Interviewer: An arginine stands out on a largely hydrophobic patch of helix and strand in our target, a putative quinol monooxygenase from Rhizobium. The binder is a nanobody, numbered sequentially rather than by an antibody scheme.

The target sequence is: MVRLKIHPGKLDEFKRIAADSIRVAREKDTGTIRYDIFLNDNETEAVVYEEFANPAARLEHLANLDGNVAGMLAIVDMQAVVSF

The starting binder is: QVQLQESGGGLVMTGGSLRLSCAVSGRTSSIKVVAWFRQAPGKEREFVSGMKWDDGKTYSADSVKDRFTISRDKTKNTVYLQMNSLKPEDTAVYYCAASEIGLIYALFDPDLKNYWGQGTQVTVSS

A model of the two together, with the target as the first chain:
Amino acid sequence: MVRLKIHPGKLDEFKRIAADSIRVAREKDTGTIRYDIFLNDNETEAVVYEEFANPAARLEHLANLDGNVAGMLAIVDMQAVVSF
Amino acid sequence: QVQLQESGGGLVMTGGSLRLSCAVSGRTSSIKVVAWFRQAPGKEREFVSGMKWDDGKTYSADSVKDRFTISRDKTKNTVYLQMNSLKPEDTAVYYCAASEIGLIYALFDPDLKNYWGQGTQVTVSS
Repeated sequence: MVRLKIHPGKLDEFKRIAADSIRVAREKDTGTIRYDIFLNDNETEAVVYEEFANPAARLEHLANLDGNVAGMLAIVDMQAVVSF
Repeated sequence: QVQLQESGGGLVMTGGSLRLSCAVSGRTSSIKVVAWFRQAPGKEREFVSGMKWDDGKTYSADSVKDRFTISRDKTKNTVYLQMNSLKPEDTAVYYCAASEIGLIYALFDPDLKNYWGQGTQVTVSS
């Protein structure tokens, strides 16, 4: 589970990158079981819920999303990655 | 094994500049990603700026991208953070981090082997 605190004024860019990340995971990943992004009610924070078949599937996912993560780092505070 | 040691922190007036250094020793050829993080009192640790070691591509938080520049010297195995136009909100302990995996996300993943320095204090006074 990954927590994201969205920088002020960056919600639209966040939503674009989030939607693209979900599409990339769906189209490119082979072992991702779940990749969901949830906004809180006032749209200032998000939680990413991730589930992978095995460690190799996780590394595949991270590689597929590397560019999107780079874009996110400019506009969010990314906190505490919790793996399941 | 890889070890990281930060230096260059200190007290500086608002508007001033500092250059942080991070010396990388041990199996230095295995490092693929480097970054600076910071943690202010009462706040969570946050990403500041990072770099892909091989091609030099950089990534910075929007709040610092016009003022801070990450760089490296491959021959000295040293990472730098040039900090200009410093503000009181930049006051924090600054940490150098590195990963042997060539993905910037690796630095955020507790299940992957990452290397961290002990941190260097930067204090920006009014």

How do they meet?

Designer: Every structure and binding effect here comes from prediction, not laboratory measurement. The binder's CDR3 loop lays L103, I104, Y105 and F108 across the target's helical face and neighbouring strand, while its D109 pairs with that arginine, R58. CDR2 and framework residues add further contacts.

Interviewer: If we swap in Y105M+F108V, does the binder hold on any differently?

Designer: Yes, it is predicted to hold better, and becomes the parent sequence. M105 keeps the tyrosine's contacts with target L62, V69 and M78 but gives up V81. V108 keeps target L73 and loses M78, and the binder's K52 loses its salt bridge to target D66. Flexible methionine may fit this hydrophobic surface better, but neither edit can be credited separately.

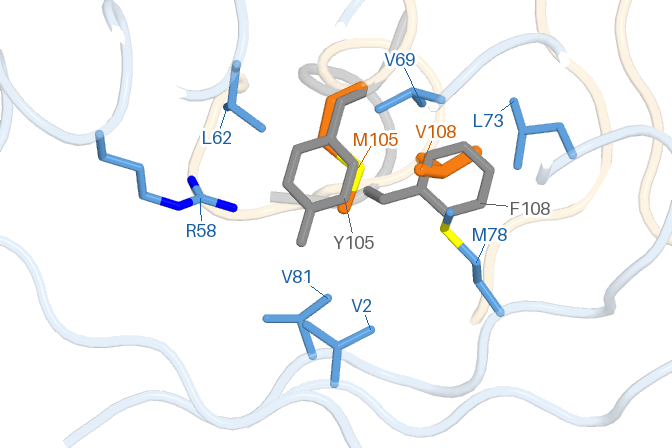
Y105M+F108V near target L62, V69, L73 and M78, with old side chains gray, new ones orange and target residues blue. These views use one predicted model apiece and draw its polar contacts as dashes; the text follows the consensus of the predictions, so the two can differ.

Interviewer: Say what D109L does to the interaction.

Designer: It loosens the predicted interaction sharply. Leucine cannot form the aspartate's salt bridge to target R58, and no reliable pose emerges.

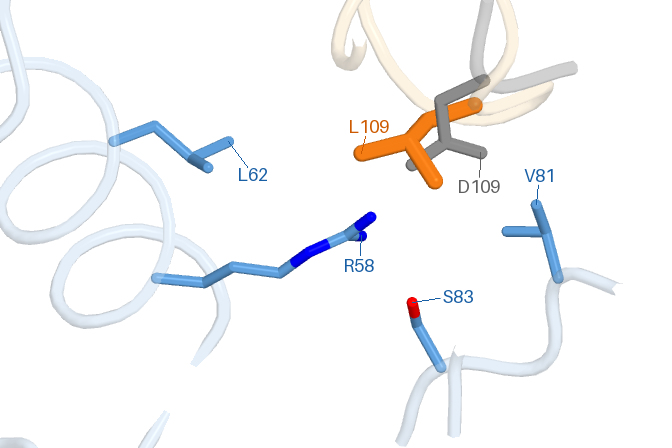
D109L with target R58, L62 and V81.

Interviewer: Give a verdict on D109G: tighter, looser or the same?

Designer: Much looser, as modelled. Glycine only grazes target R58 and V81. The binder shifts, regaining the K52 salt bridge but pulling I104 off target V69 and A70. In this parent, the aspartate seems to help position the loop.

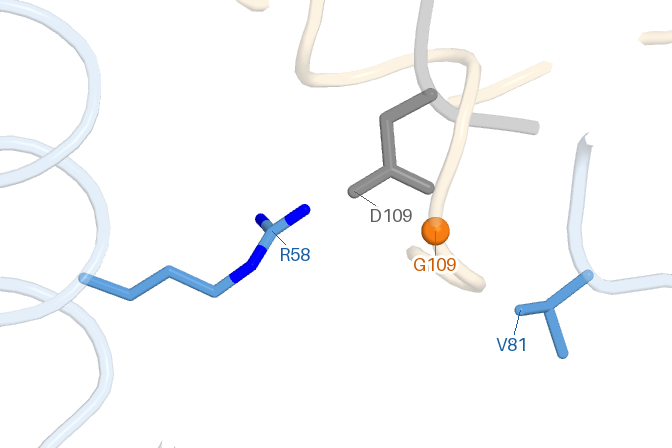
D109G with target R58 and V81, the old binder overlaid on the new pose.

Interviewer: Does I104Y change the hold?

Designer: Yes, the predicted hold is far weaker. I104 packs against target D66, V69 and A70 and hydrogen-bonds to D66 through its backbone. Tyrosine merely brushes V69 in a shifted pose, suggesting the ring fits poorly against this helix.

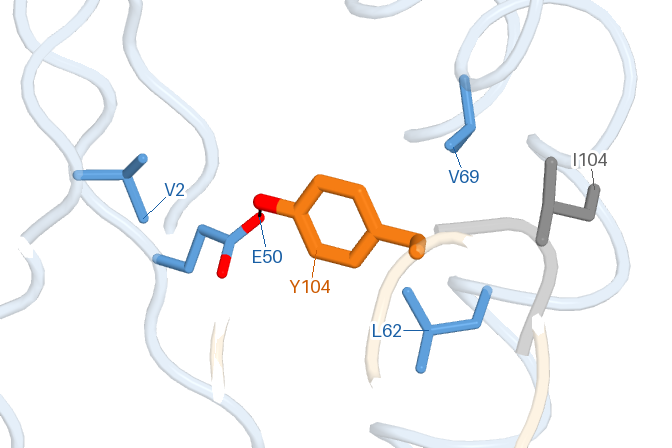
I104Y with target L62 and V69, the old binder overlaid on the new pose.

Interviewer: What does L103R do?

Designer: It greatly loosens the modelled interaction. L103 rests on target L62, A63 and D66. Arginine might in principle pair with D66, but no convincing pose forms, perhaps because a long, charged chain replaces the leucine's packing poorly.

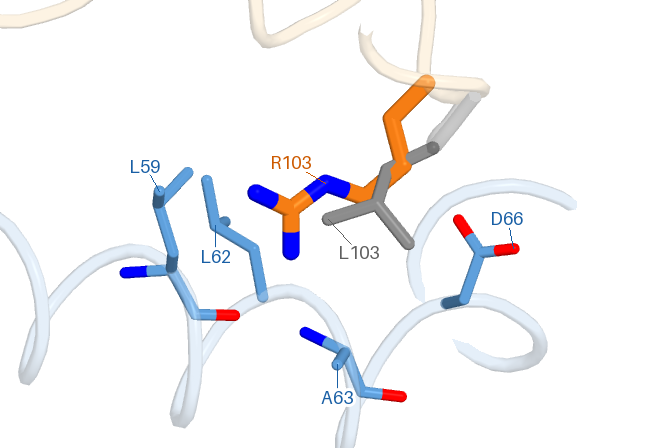
L103R with target L62, A63 and D66, the variant overlaid on the earlier pose.

Interviewer: Your verdict on Y59L+I101D+L103M?

Designer: Far looser in prediction, with no dependable pose. In the parent, CDR2's Y59 grazes target L73, CDR3's I101 packs against target L59, and L103 sits on the helix. Putting a charge beside that target leucine could be costly, but the three edits cannot be separated.

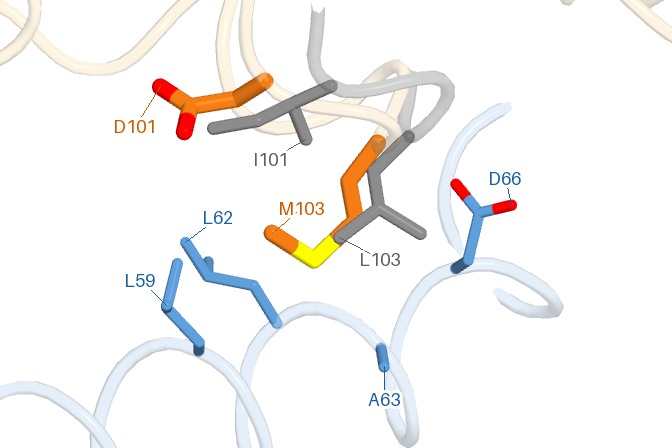
L103M and I101D with target L59, L62, A63 and D66.

Interviewer: With V108F+D109L, does the binder hold differently?

Designer: Yes, it is predicted to lose much of its hold. Position 108 trades target L73 for M78, L109 packs against R58 and L62, and the binder's D111 takes over the R58 salt bridge. But the pose moves and I104 loses its packing on D66 and A70, which may outweigh those gains.

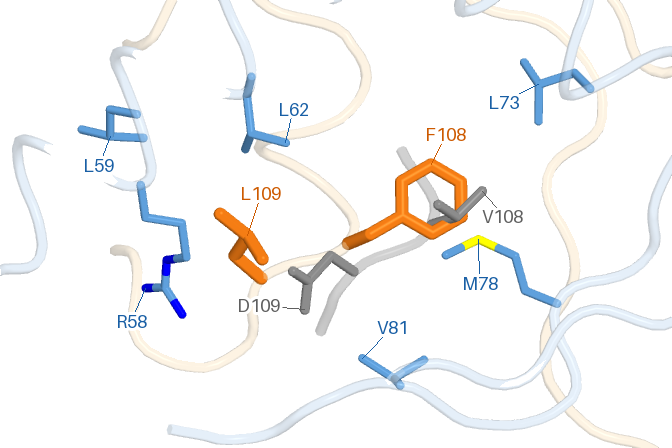
V108F+D109L with target R58, L62, L73 and M78.

Interviewer: Say what I104R+D111L does.

Designer: It loosens predicted binding severely, leaving no trustworthy pose. D111 only skims target S83 in the parent, while I104 is closely seated on the helix. A charge at that nonpolar contact is the likelier problem, though neither edit is isolated.

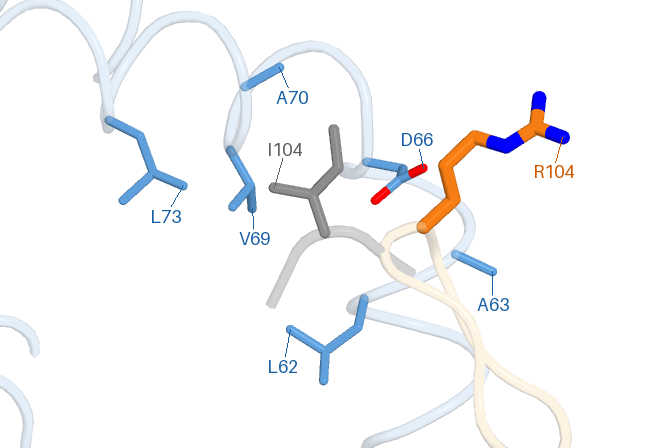
I104R with target D66, V69 and A70, the variant overlaid on the earlier pose.

Interviewer: Tighter, looser or the same for D109E?

Designer: Much looser, by prediction, and the binder finds no clear placement. Glutamate keeps the charge but is one carbon longer, so the pairing with target R58 may depend on reach as well.

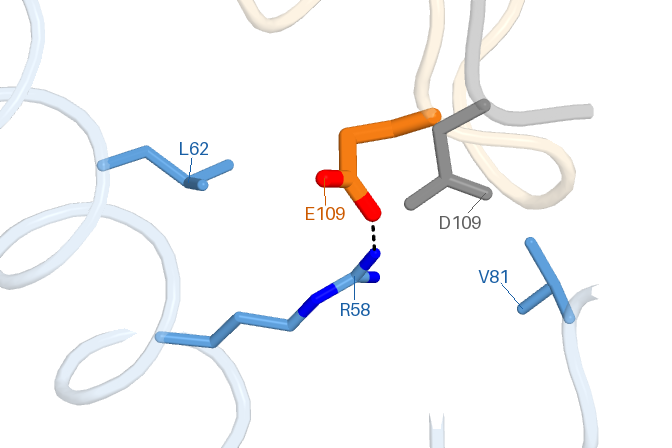
D109E with target R58, L62 and V81.

Interviewer: If we swap in Y59F, does the hold change?

Designer: Yes, the predicted hold improves, and this becomes the parent sequence. Where tyrosine grazed target L73, phenylalanine packs against A70. Dropping the hydroxyl plausibly lets the ring settle on nonpolar surface. The pose shifts: framework F47 meets target L73 and K52 pairs with D66 again, though L103 leaves D66. Binder E46 also replaces D62 as the like charge near target D77.

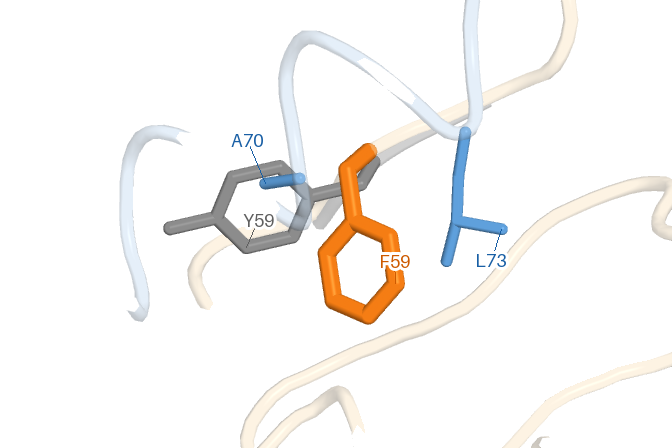
Y59F with target A70 and L73, the old binder overlaid on the new pose.

Interviewer: What does L103V+I104L+L112V do to the interaction?

Designer: It loosens it drastically in the prediction, and no credible pose remains. The parent's L103 and I104 cover the target helix from L62 to A70, while L112 lightly touches R58, L59 and L62. All three stay hydrophobic, so length and branching probably matter somewhere in this group.

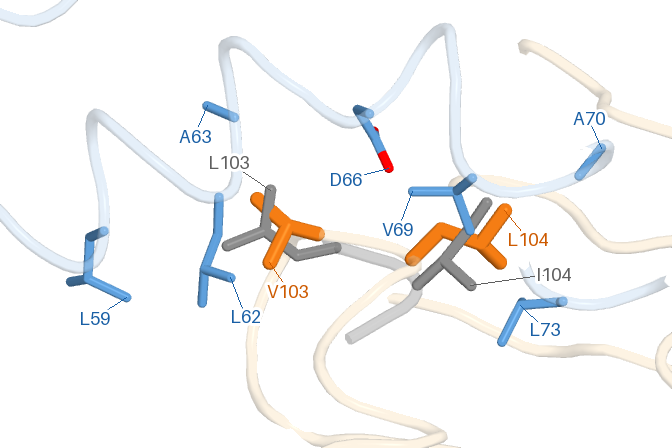
I104L and L103V with target L62, A63, D66, V69 and A70.

Interviewer: And the verdict on V108G?

Designer: Far looser, as computed, with no settled pose. The valine only just reaches target L73 and M78, so lost contact hardly explains it. Glycine may make the loop too flexible.

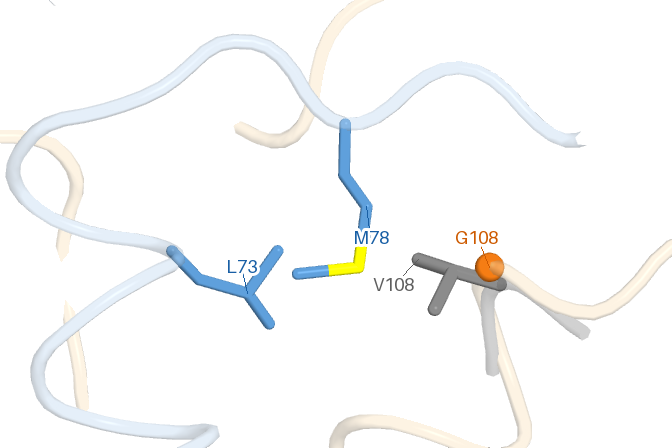
V108G with target L73 and M78, the variant overlaid on the earlier pose.

Interviewer: Does F59P+I104L alter the hold?

Designer: Yes, the modelled hold drops a long way. Proline loses the ring's contact with target A70. L104 keeps the backbone hydrogen bond to D66 but not the packing on D66, V69 and A70. Binder D62 also loses target H7 and A74. Either edit could be responsible.

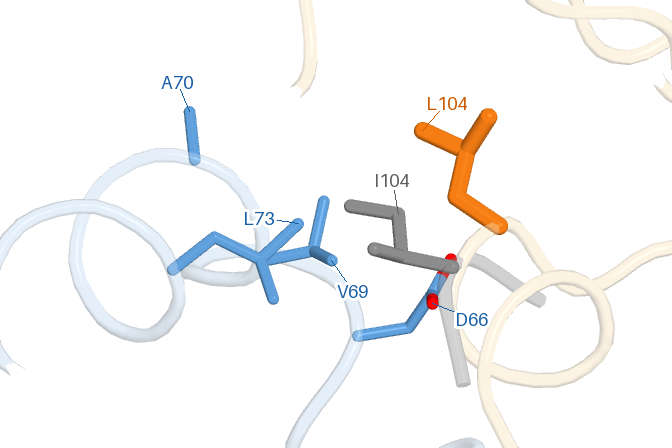
I104L with target D66, V69, A70 and L73.

Interviewer: Say what W53L+D109L does.

Designer: It strongly loosens the predicted interaction. Position 53, in CDR2, has no stable target contact before or after. L109 packs against target L62 and D111 picks up R58, while binder D62 loses contacts with H7 and K10. Replacing the salt bridge is apparently not enough here, and W53L could also disturb the binder itself.

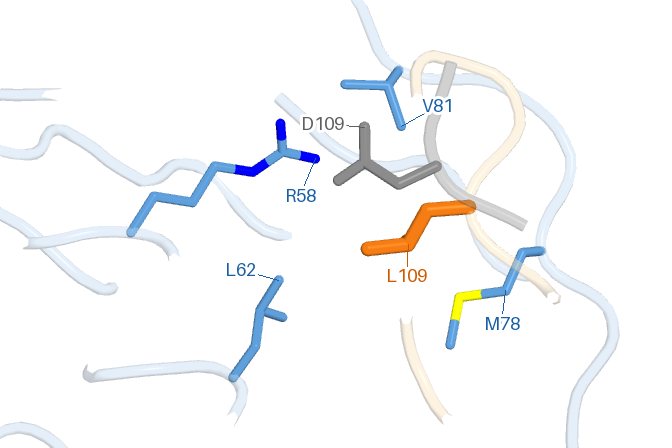
D109L with target R58, L62 and M78.

Interviewer: Give a verdict on V108F+P110R+N114Q.

Designer: About the same in prediction, so the parent stays. F108 packs against target L73 and M78, and R110 reaches A80, where proline had no steady contact. Position 114, also in CDR3, stays off the target. Binder D62 again loses H7 and K10, which may offset the gains.

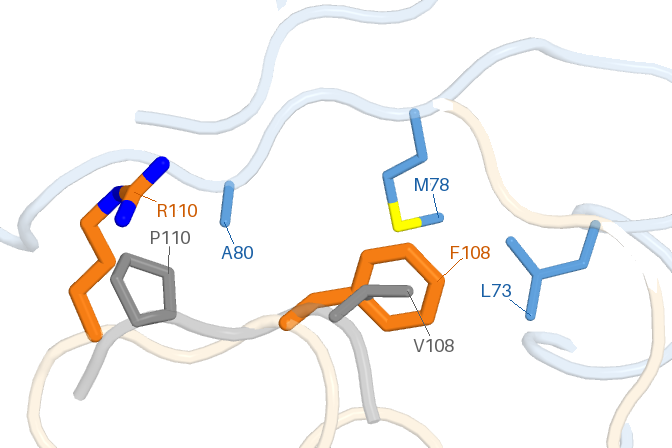
V108F and P110R with target L73, M78 and A80.

Interviewer: If we swap in V108F+D109L+N114Q, is the hold any different?

Designer: Yes, it is predicted to hold better, and becomes the parent sequence. F108 covers both target L73 and M78. L109 only brushes R58, L62 and A80, while D111 bridges to R58. Framework R45 gains a backbone hydrogen bond to target Q79, although D62 loses contacts with H7 and K10.

V108F+D109L fared badly earlier, but F59 and Q114 are now present. Q114 makes no stable contact, so perhaps the pose that came with F59 accommodates the pair. No variant isolates the cause.

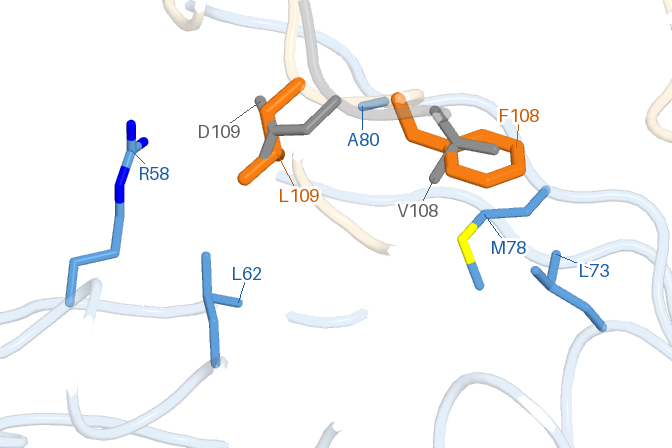
V108F+D109L with target R58, L62, L73, M78 and A80.

Interviewer: What does G102I+I104P+F108I do?

Designer: It loosens the computed interaction heavily, with no reliable pose. G102, which grazes target D66, gains bulk, and F108 loses the ring that covers L73 and M78. Proline at 104 has no backbone NH and constrains the loop where it hydrogen-bonds to D66. Any of these could contribute.

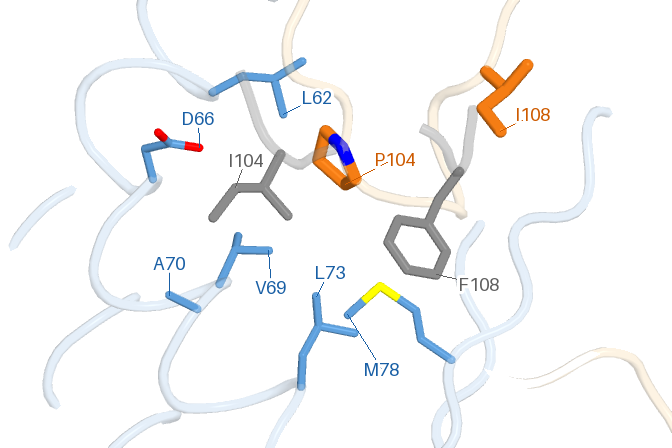
I104P and F108I with target D66, V69, L73 and M78, the variant overlaid on the earlier pose.

Interviewer: Which design comes out best overall?

Designer: The one carrying Y59F+Y105M+D109L+N114Q, with position 108 back to phenylalanine. Its predicted binding is far better than the start's, and its modelled interface is confident.

Its sequence is: QVQLQESGGGLVMTGGSLRLSCAVSGRTSSIKVVAWFRQAPGKEREFVSGMKWDDGKTFSADSVKDRFTISRDKTKNTVYLQMNSLKPEDTAVYYCAASEIGLIMALFLPDLKQYWGQGTQVTVSS

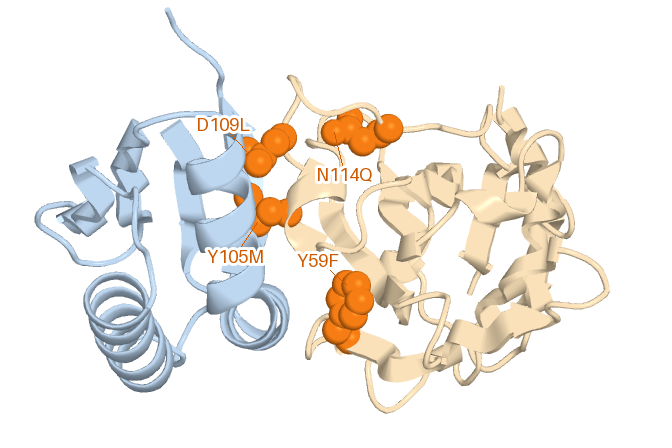
The whole final complex, target pale blue and binder pale orange, with side chains that differ from the start as orange spheres.

Interviewer: So what does this target want from a binder?

Designer: The predictions favor closely fitted hydrophobic side chains. Binder L103 covers target L62 and A63. I104 covers D66, V69 and A70 and adds its backbone hydrogen bond. M105 reaches L62, V69 and M78, F108 spans L73 and M78, and F59 rests on A70 and L73, with F47 also on L73.

Around that patch they favor complementary charges: binder K52 with target D66, E44 with K5, D62 with K10, and an aspartate for R58. That aspartate can sit at 109 or 111, but the handover to 111 pays off only with F59, F108, L109 and Q114 together.

They disfavor arginine at 103, glycine at 108, and glycine or glutamate at 109. Every variant that replaces I104 is also predicted to bind far worse, so on this helix the shape of a side chain appears to matter as well as its hydrophobicity.